# Design review: a minibinder against a Paenibacillus PemK/MazF toxin

The target is a type II toxin-antitoxin system PemK/MazF family toxin from an unclassified Paenibacillus.

Target sequence: MSYIPSQGDIIYLDFNPTKGYEQAGHRPAVVVSNNEFHRTGMMMVVPVTNTIQRHPLHIHLNEDNKIKGKIMCEQMKSLDYKARSPYKVDVLPSSILEEVIEIIQSCF

Starting binder sequence: SAEEEARAEFRKALGMFLRGDKNFGKAMLEVLKKHGDKYSEEELKRYKKFMEELPEHMMEHYEEILKLLEELLKKKKQ

Here is the predicted structure of the unmutated complex.
Amino acid sequence: MSYIPSQGDIIYLDFNPTKGYEQAGHRPAVVVSNNEFHRTGMMMVVPVTNTIQRHPLHIHLNEDNKIKGKIMCEQMKSLDYKARSPYKVDVLPSSILEEVIEIIQSCF
Amino acid sequence: SAEEEARAEFRKALGMFLRGDKNFGKAMLEVLKKHGDKYSEEELKRYKKFMEELPEHMMEHYEEILKLLEELLKKKKQ
Repeated sequence: MSYIPSQGDIIYLDFNPTKGYEQAGHRPAVVVSNNEFHRTGMMMVVPVTNTIQRHPLHIHLNEDNKIKGKIMCEQMKSLDYKARSPYKVDVLPSSILEEVIEIIQSCF
Repeated sequence: SAEEEARAEFRKALGMFLRGDKNFGKAMLEVLKKHGDKYSEEELKRYKKFMEELPEHMMEHYEEILKLLEELLKKKKQ
């Protein structure tokens, strides 16, 4: 059974899909699109980075989350998730998800 | 300013979409009809690109919204 995204999921996915998939090549992201959008086979995500440089549009993941890093809210991408082998590792707290959504809005 | 208000209204409609509000299509069309002339060419290009990435089945007025964005962009290039 393949994964179906839910808003707020913290996932790993292959941003550049190839044959010969390996889990070590997957990169973290947060699902920001609503669940109705996911029925189309698409999702919108914001990538997670572990760079330490400060950025006004990046939000730190909560220290209680299983992965560490910063959410790059300015880099929202719309992707076909079926081609990218996504898998869920955690759920973003709803208060942080709301902050992410607000920053995405501010980029527009 | 009028331009800041227009941007705020687009952002509000975008937030409706992200939060799953089924009235997003109607709200977006209303925003563009009311404030369309206040957006810059860069803003309109960004808004059109965002809308083009959405499946048309998710909202009412999808084609109408895209047509209006194209018309607004055409006016900015004159």

The structures and binding effects described here, however plausible, are predicted and not measured.

## Helix 1 and the loop after helix 3

The first step is R11Q. In the starting design, our initial reference, binder Arg11 hydrogen-bonds to target Gln105 and Ser106 and lies against Phe108. R11Q is predicted to be a large improvement and becomes the reference. Gln11 keeps the Gln105 bonds, while binder Arg7 gains the Ser106 backbone and Phe108. The shorter side chain probably makes room for that neighboring arginine.

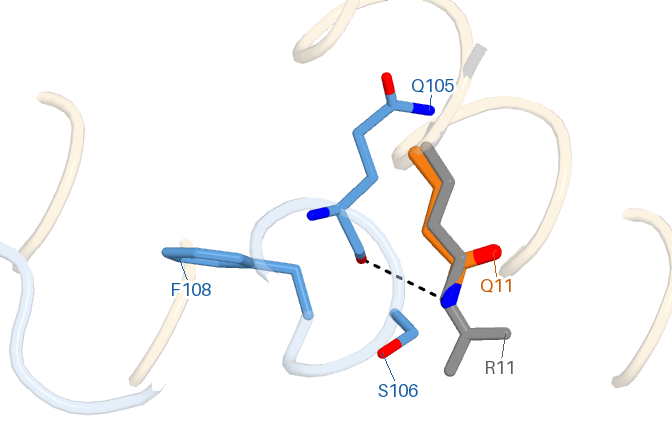
R11Q beside target Gln105, Ser106 and Phe108, with the old side chain gray, the new one orange and target residues blue. Dashes in these pictures mark polar contacts in a single prediction; a bond that most other predictions lack is treated as absent in the text.

Step 2 is Q11V/K12L/L18M. Binder Gln11 bonds to target Gln105, which Lys12 only grazes, and Leu18 rests on Ile101 and Ile104, its backbone bonded to Gln7. In silico, affinity falls far below the reference's. No reliable binding mode emerges, so the responsible substitution cannot be identified.

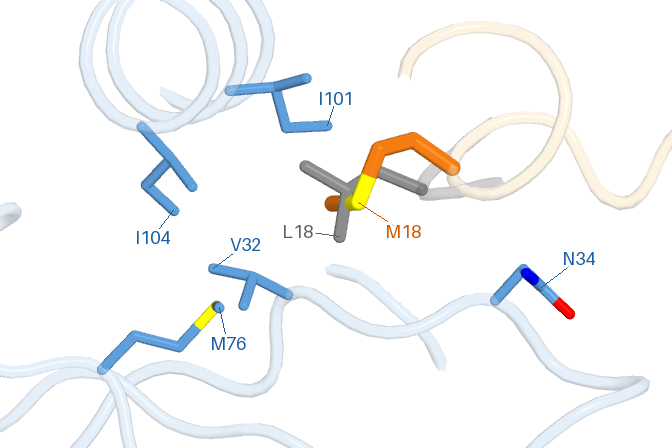
L18M with target Val32, Asn34, Met76, Ile101 and Ile104.

Step 3, L54I, alters a binder loop leucine that sits against target Phe37 and Met44. Of the two designs, the variant is the better predicted binder and becomes the reference. Ile54 only skims those residues, while binder Arg19 gains contact with target Ile101. The local contacts do not explain the gain.

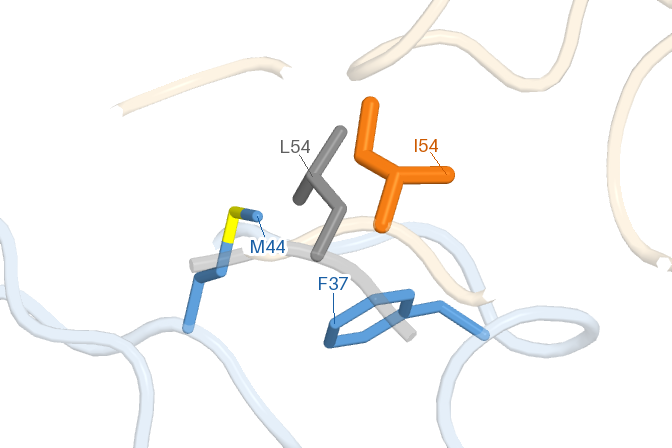
L54I with target Phe37 and Met44.

Step 4 is Q11F/F17S/M58F. Binder Gln11 meets target Gln105 and Phe108, Phe17 covers Phe37 and Met44, and Met58 lies along Glu36, Phe37 and Thr40. Predicted binding worsens sharply, and the complex cannot be modelled with confidence. Placing a small polar serine over a hydrophobic patch is one possible cause, though it is not tested alone.

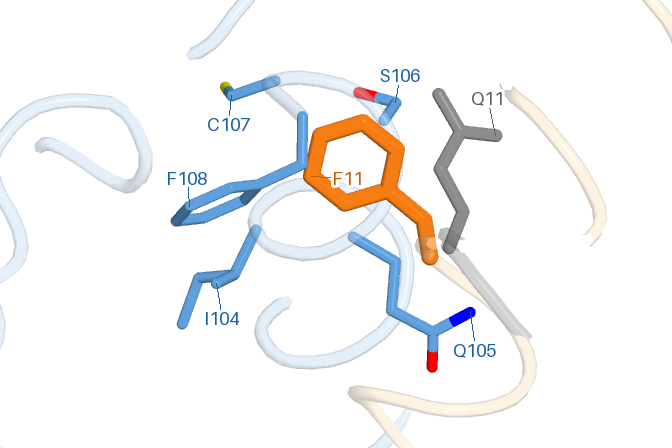
Q11F with target Ile104, Gln105, Ser106, Cys107 and Phe108.

Step 5 is R7E/F10P/F17W. Binder Arg7 bonds to the target's Ser106 backbone and flanks Phe108 together with Phe10, while Phe17 touches Asn34, Phe37 and Met44. Against the reference, the variant's modelled hold is far looser, and its placement is uncertain. Glutamate cannot donate arginine's hydrogen bond, proline disrupts helices and tryptophan needs extra space; any could contribute.

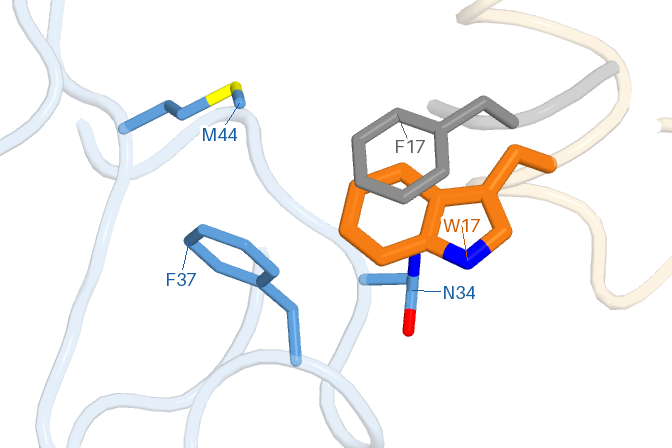
F17W with target Asn34, Phe37 and Met44.

## Helix 3 and the target's Ser78 strand

Step 6 is R19N/R46W/E53Q. Binder Arg19 forms a salt bridge with target Glu98 and touches Ile101 and Gln105, Arg46 bonds to the Phe108 backbone, and Glu53 leans on Ser78. The interface is predicted to be much less stable, with no dependable arrangement of the chains. Removing two interacting arginines may be costly, but their effects cannot be separated from E53Q.

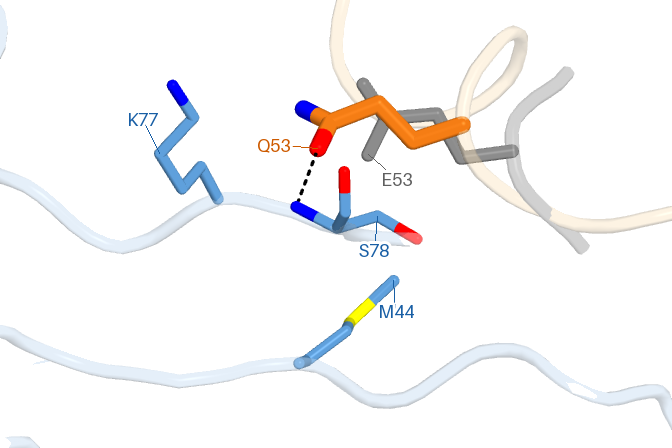
E53Q with target Met44, Lys77 and Ser78.

Step 7 makes E53M alone, replacing the binder glutamate that touches target Ser78. It is predicted to be a wash, and the reference stays. Met53 keeps Ser78 and reaches Met44, while binder Arg46 adds a bond to the target's Cys107 backbone. The acidic group appears dispensable, yet the extra contacts bring no clear benefit.

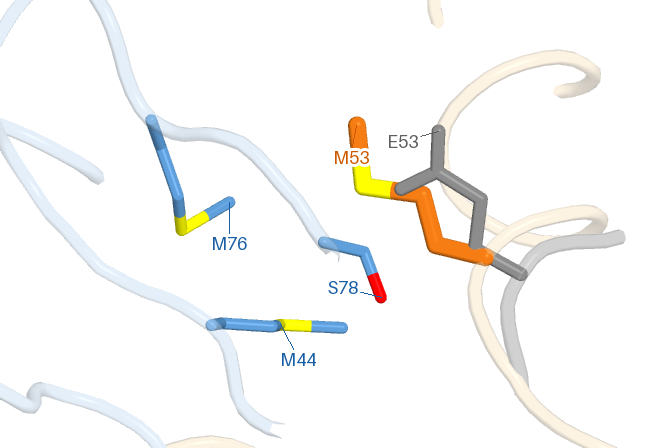
E53M with target Met44, Met76 and Ser78.

## Helix 1 along the target's C-terminal helix

Step 8, Q11R, restores arginine where binder Gln11 touches target Gln105 and Phe108. Computed affinity declines steeply relative to the reference. Arg11 recovers its Ser106 bond, but binder Arg7 loses Ser106 and Phe108, and Arg19 leaves Ile101. This mirrors the first step and suggests that the two arginines compete for one site, which Arg7 serves better.

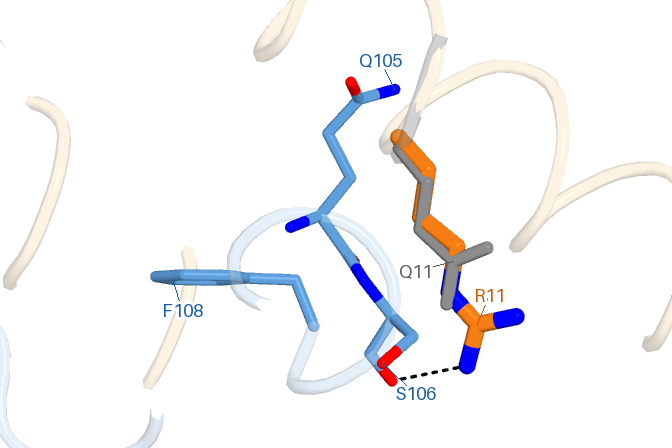
Q11R with target Gln105, Ser106 and Phe108.

Step 9 is R19T. Binder Arg19 pairs with target Glu98, bonds to Gln105 and lies over Ile101. The reference is by far the better predicted binder. Thr19 merely brushes Asn34, and binder Leu18 loses target Ile104. Threonine lacks the reach and charge to replace arginine's interactions, which likely explains the loss in this design.

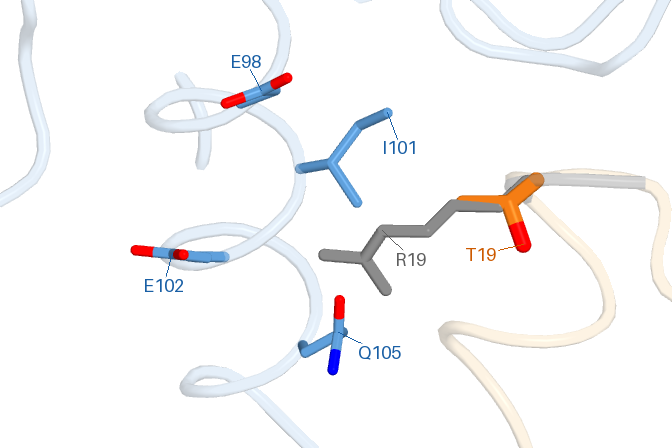
R19T with target Glu98, Ile101, Glu102 and Gln105.

Step 10, G15A, adds a methyl group where binder Gly15 makes faint contact with target Gln105. Modelled binding worsens greatly. Ala15 remains just as marginal, and binder Leu18 gains a backbone bond to target Asn34. However, Gln11's backbone and Arg19 each lose a bond to Gln105, and Leu18 leaves Ile104. Although alanine generally favors helices, its methyl probably prevents this one from seating closely.

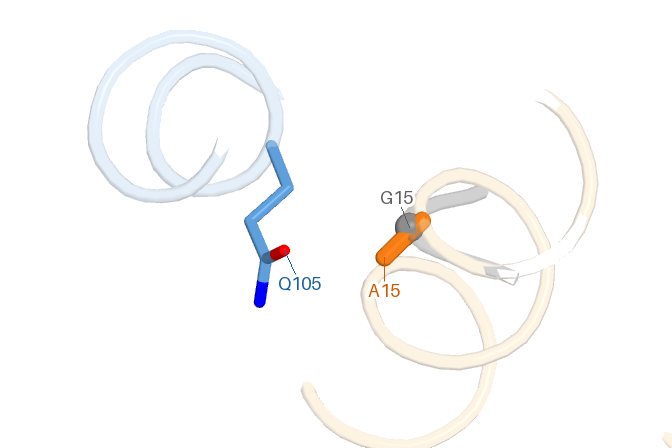
G15A beside target Gln105.

## The Phe37 and Phe108 sides of the site

Step 11 is P55D, at the binder loop proline resting on target Phe37 and Thr40. The variant's predicted hold is far looser than the reference's, and no trustworthy complex results. Aspartate probably suffers from putting charge against an aromatic ring while giving up proline's restraint on the loop.

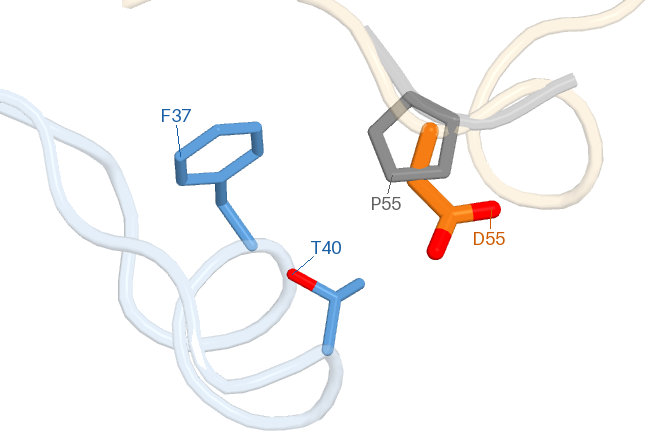
P55D with target Phe37 and Thr40.

Step 12 is L18V/R46A/Y47M. Binder Leu18 contacts target Gln7, Ile101 and Ile104, while Arg46 and Tyr47 both touch Phe108 and bond to its backbone. The computed interface is much less stable, and the binder's position is unresolved. Losing both polar groups at Phe108 is a plausible cause, though the shorter valine could also matter.

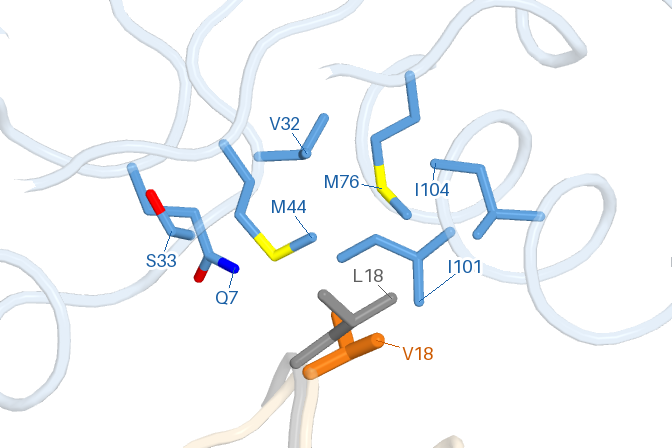
L18V with target Gln7, Val32, Ser33, Met44, Met76, Ile101 and Ile104.

Step 13 is R7K/Y47R/K77S. Binder Arg7 and Tyr47 lie against target Phe108, bonding to the Ser106 and Phe108 backbones respectively; Lys77, in helix 4, has no consistent target contact. The combination is predicted to be a major setback and yields no convincing complex. Both replacements near Phe108 can still donate hydrogen bonds, so side-chain shape may matter too.

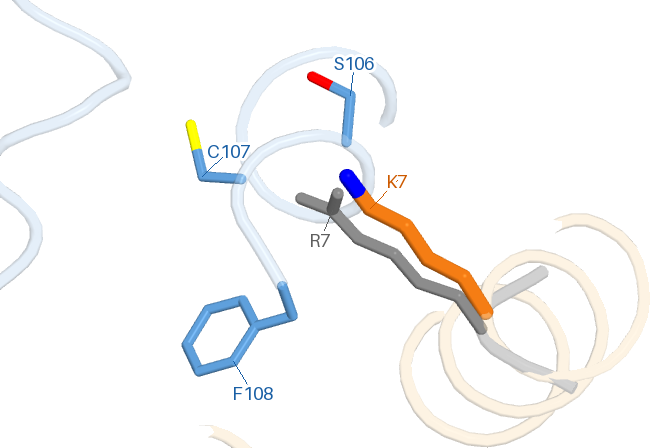
R7K with target Ser106, Cys107 and Phe108.

## Around the target's Met44 and Ser78

Step 14, E53H, puts a ring where binder Glu53 meets target Ser78. In silico, affinity declines relative to the reference. His53 still touches Ser78, so the contacts offer no explanation. A rigid ring may fit less easily than flexible glutamate or methionine.

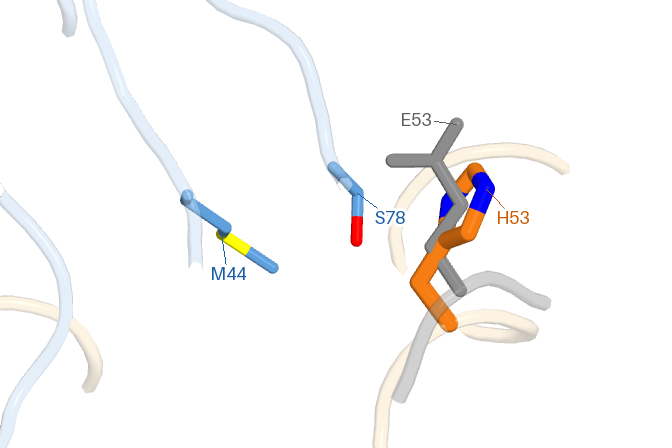
E53H with target Met44 and Ser78.

Step 15 is L14V/F17L/E53M. Binder Leu14 touches target Gln105 and Phe108, Phe17 meets Asn34, Phe37 and Met44, and Glu53 meets Ser78. The variant is the better predicted binder and becomes the reference.

Val14 keeps both partners, Leu17 retains only Met44, and Met53 adds Met76 and a backbone bond to Ser78. Binder Leu18, Arg46 and Pro55 gain target Val32, Cys107 and Met42 respectively, while Arg19 leaves Ile101 and Phe50 leaves Met44. Since E53M alone made little difference, the smaller side chains may help the surfaces settle together, but no single substitution can be credited.

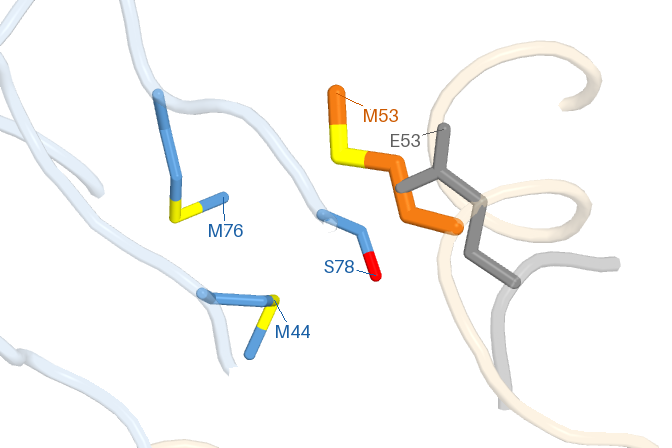
E53M with target Met44, Met76 and Ser78.

## The rim of the interface

Step 16 is Q11H/R19N/Y47K. Binder Gln11 bonds to target Gln105 and Ser106, Arg19 to Glu98 and Gln105, and Tyr47 to the backbone of Phe108, which it also rests against. Predicted binding worsens, and the reference stays.

His11 touches Gln105 and Ser106 without bonding, Asn19 only grazes Asn34 and Ile101, and Lys47 keeps the bond but not the packing. Binder Arg7 loses both its partners and Val14 leaves Phe108. New contacts from Leu17 to target Asn34 and from Met53 to Phe108 apparently fail to compensate.

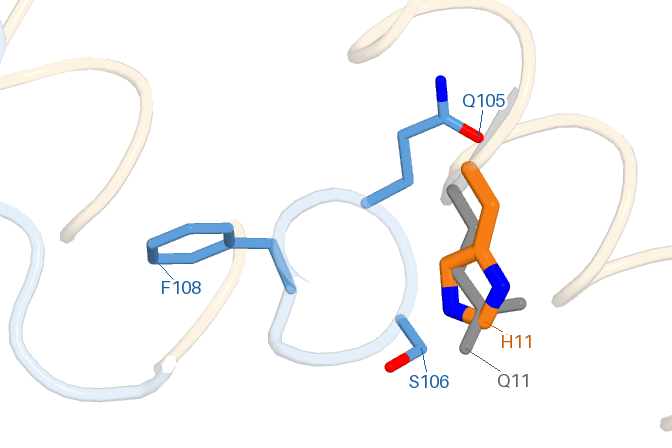
Q11H with target Gln105, Ser106 and Phe108.

Step 17 is F10V/R19I/M58F. Binder Phe10 touches target Phe108, Arg19 bonds to Glu98 and Gln105, and Met58 lies on Glu36 and Phe37. The modelled hold is neither firmer nor looser, so the reference is retained.

Val10 has no lasting contact and Ile19 only skims Asn34. Phe58 adds target Thr40, which binder His57 loses, and Gln11 stops packing against Ser106. Binder Arg7 and Leu17 gain bonds to the Phe108 backbone and Asn34 respectively. Such gains may offset the losses, so Arg19's salt bridge is not essential in every setting.

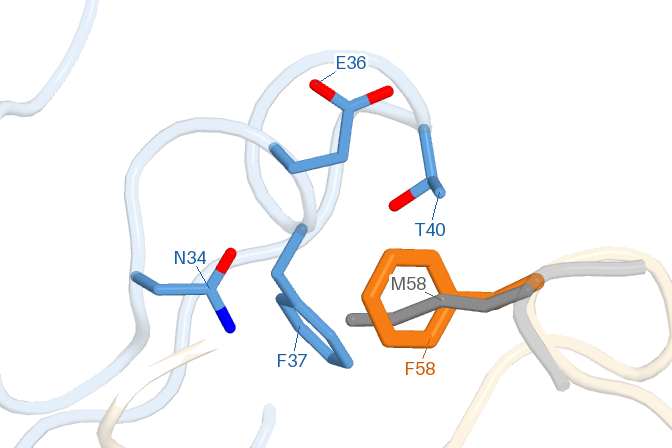
M58F with target Asn34, Glu36, Phe37 and Thr40.

## What the target wants

The best design comes from step 15 and carries R11Q/L14V/F17L/E53M/L54I. It is predicted to bind far better than the starting design, through a confidently modelled interface.

Final binder sequence: SAEEEARAEFQKAVGMLLRGDKNFGKAMLEVLKKHGDKYSEEELKRYKKFMEMIPEHMMEHYEEILKLLEELLKKKKQ

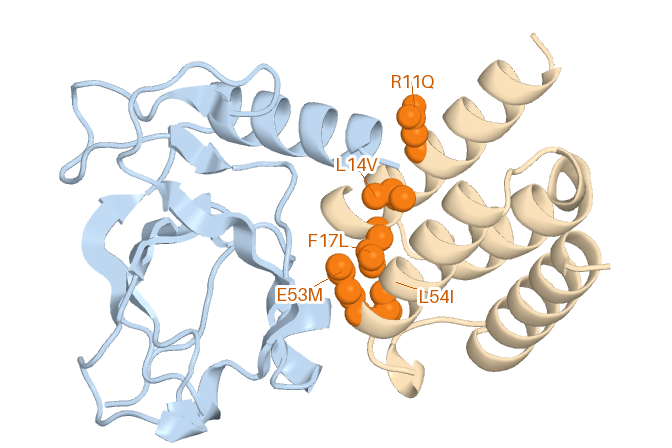
The final complex, with the target pale blue, the binder pale orange and side chains that differ from the start as orange spheres.

The predictions favor enclosing target Phe108 with binder Phe10, Val14 and Phe50, while Arg7, Arg46 and Tyr47 touch it and hydrogen-bond to the backbone from Ser106 to Phe108. Along the target's C-terminal helix, they favor glutamine at binder position 11, leaving room for Arg7, and glycine at 15. Arg19 is the best-supported partner for target Glu98 and Gln105, although it and Phe10 can be replaced in one combination without predicted loss.

Elsewhere, the favored side chains are nonpolar and moderate in size: binder Leu17 on target Met44, Leu18 on Val32, Ile101 and Ile104, and Met53 on Met76 and Ser78. In the loop, the models favor Ile54, with Pro55 and Met58 covering target Phe37.

The single substitutions that the predictions argue against are arginine at 11, alanine at 15, threonine at 19, histidine at 53 and aspartate at 55. They also discourage changing several of Phe108's partners at once.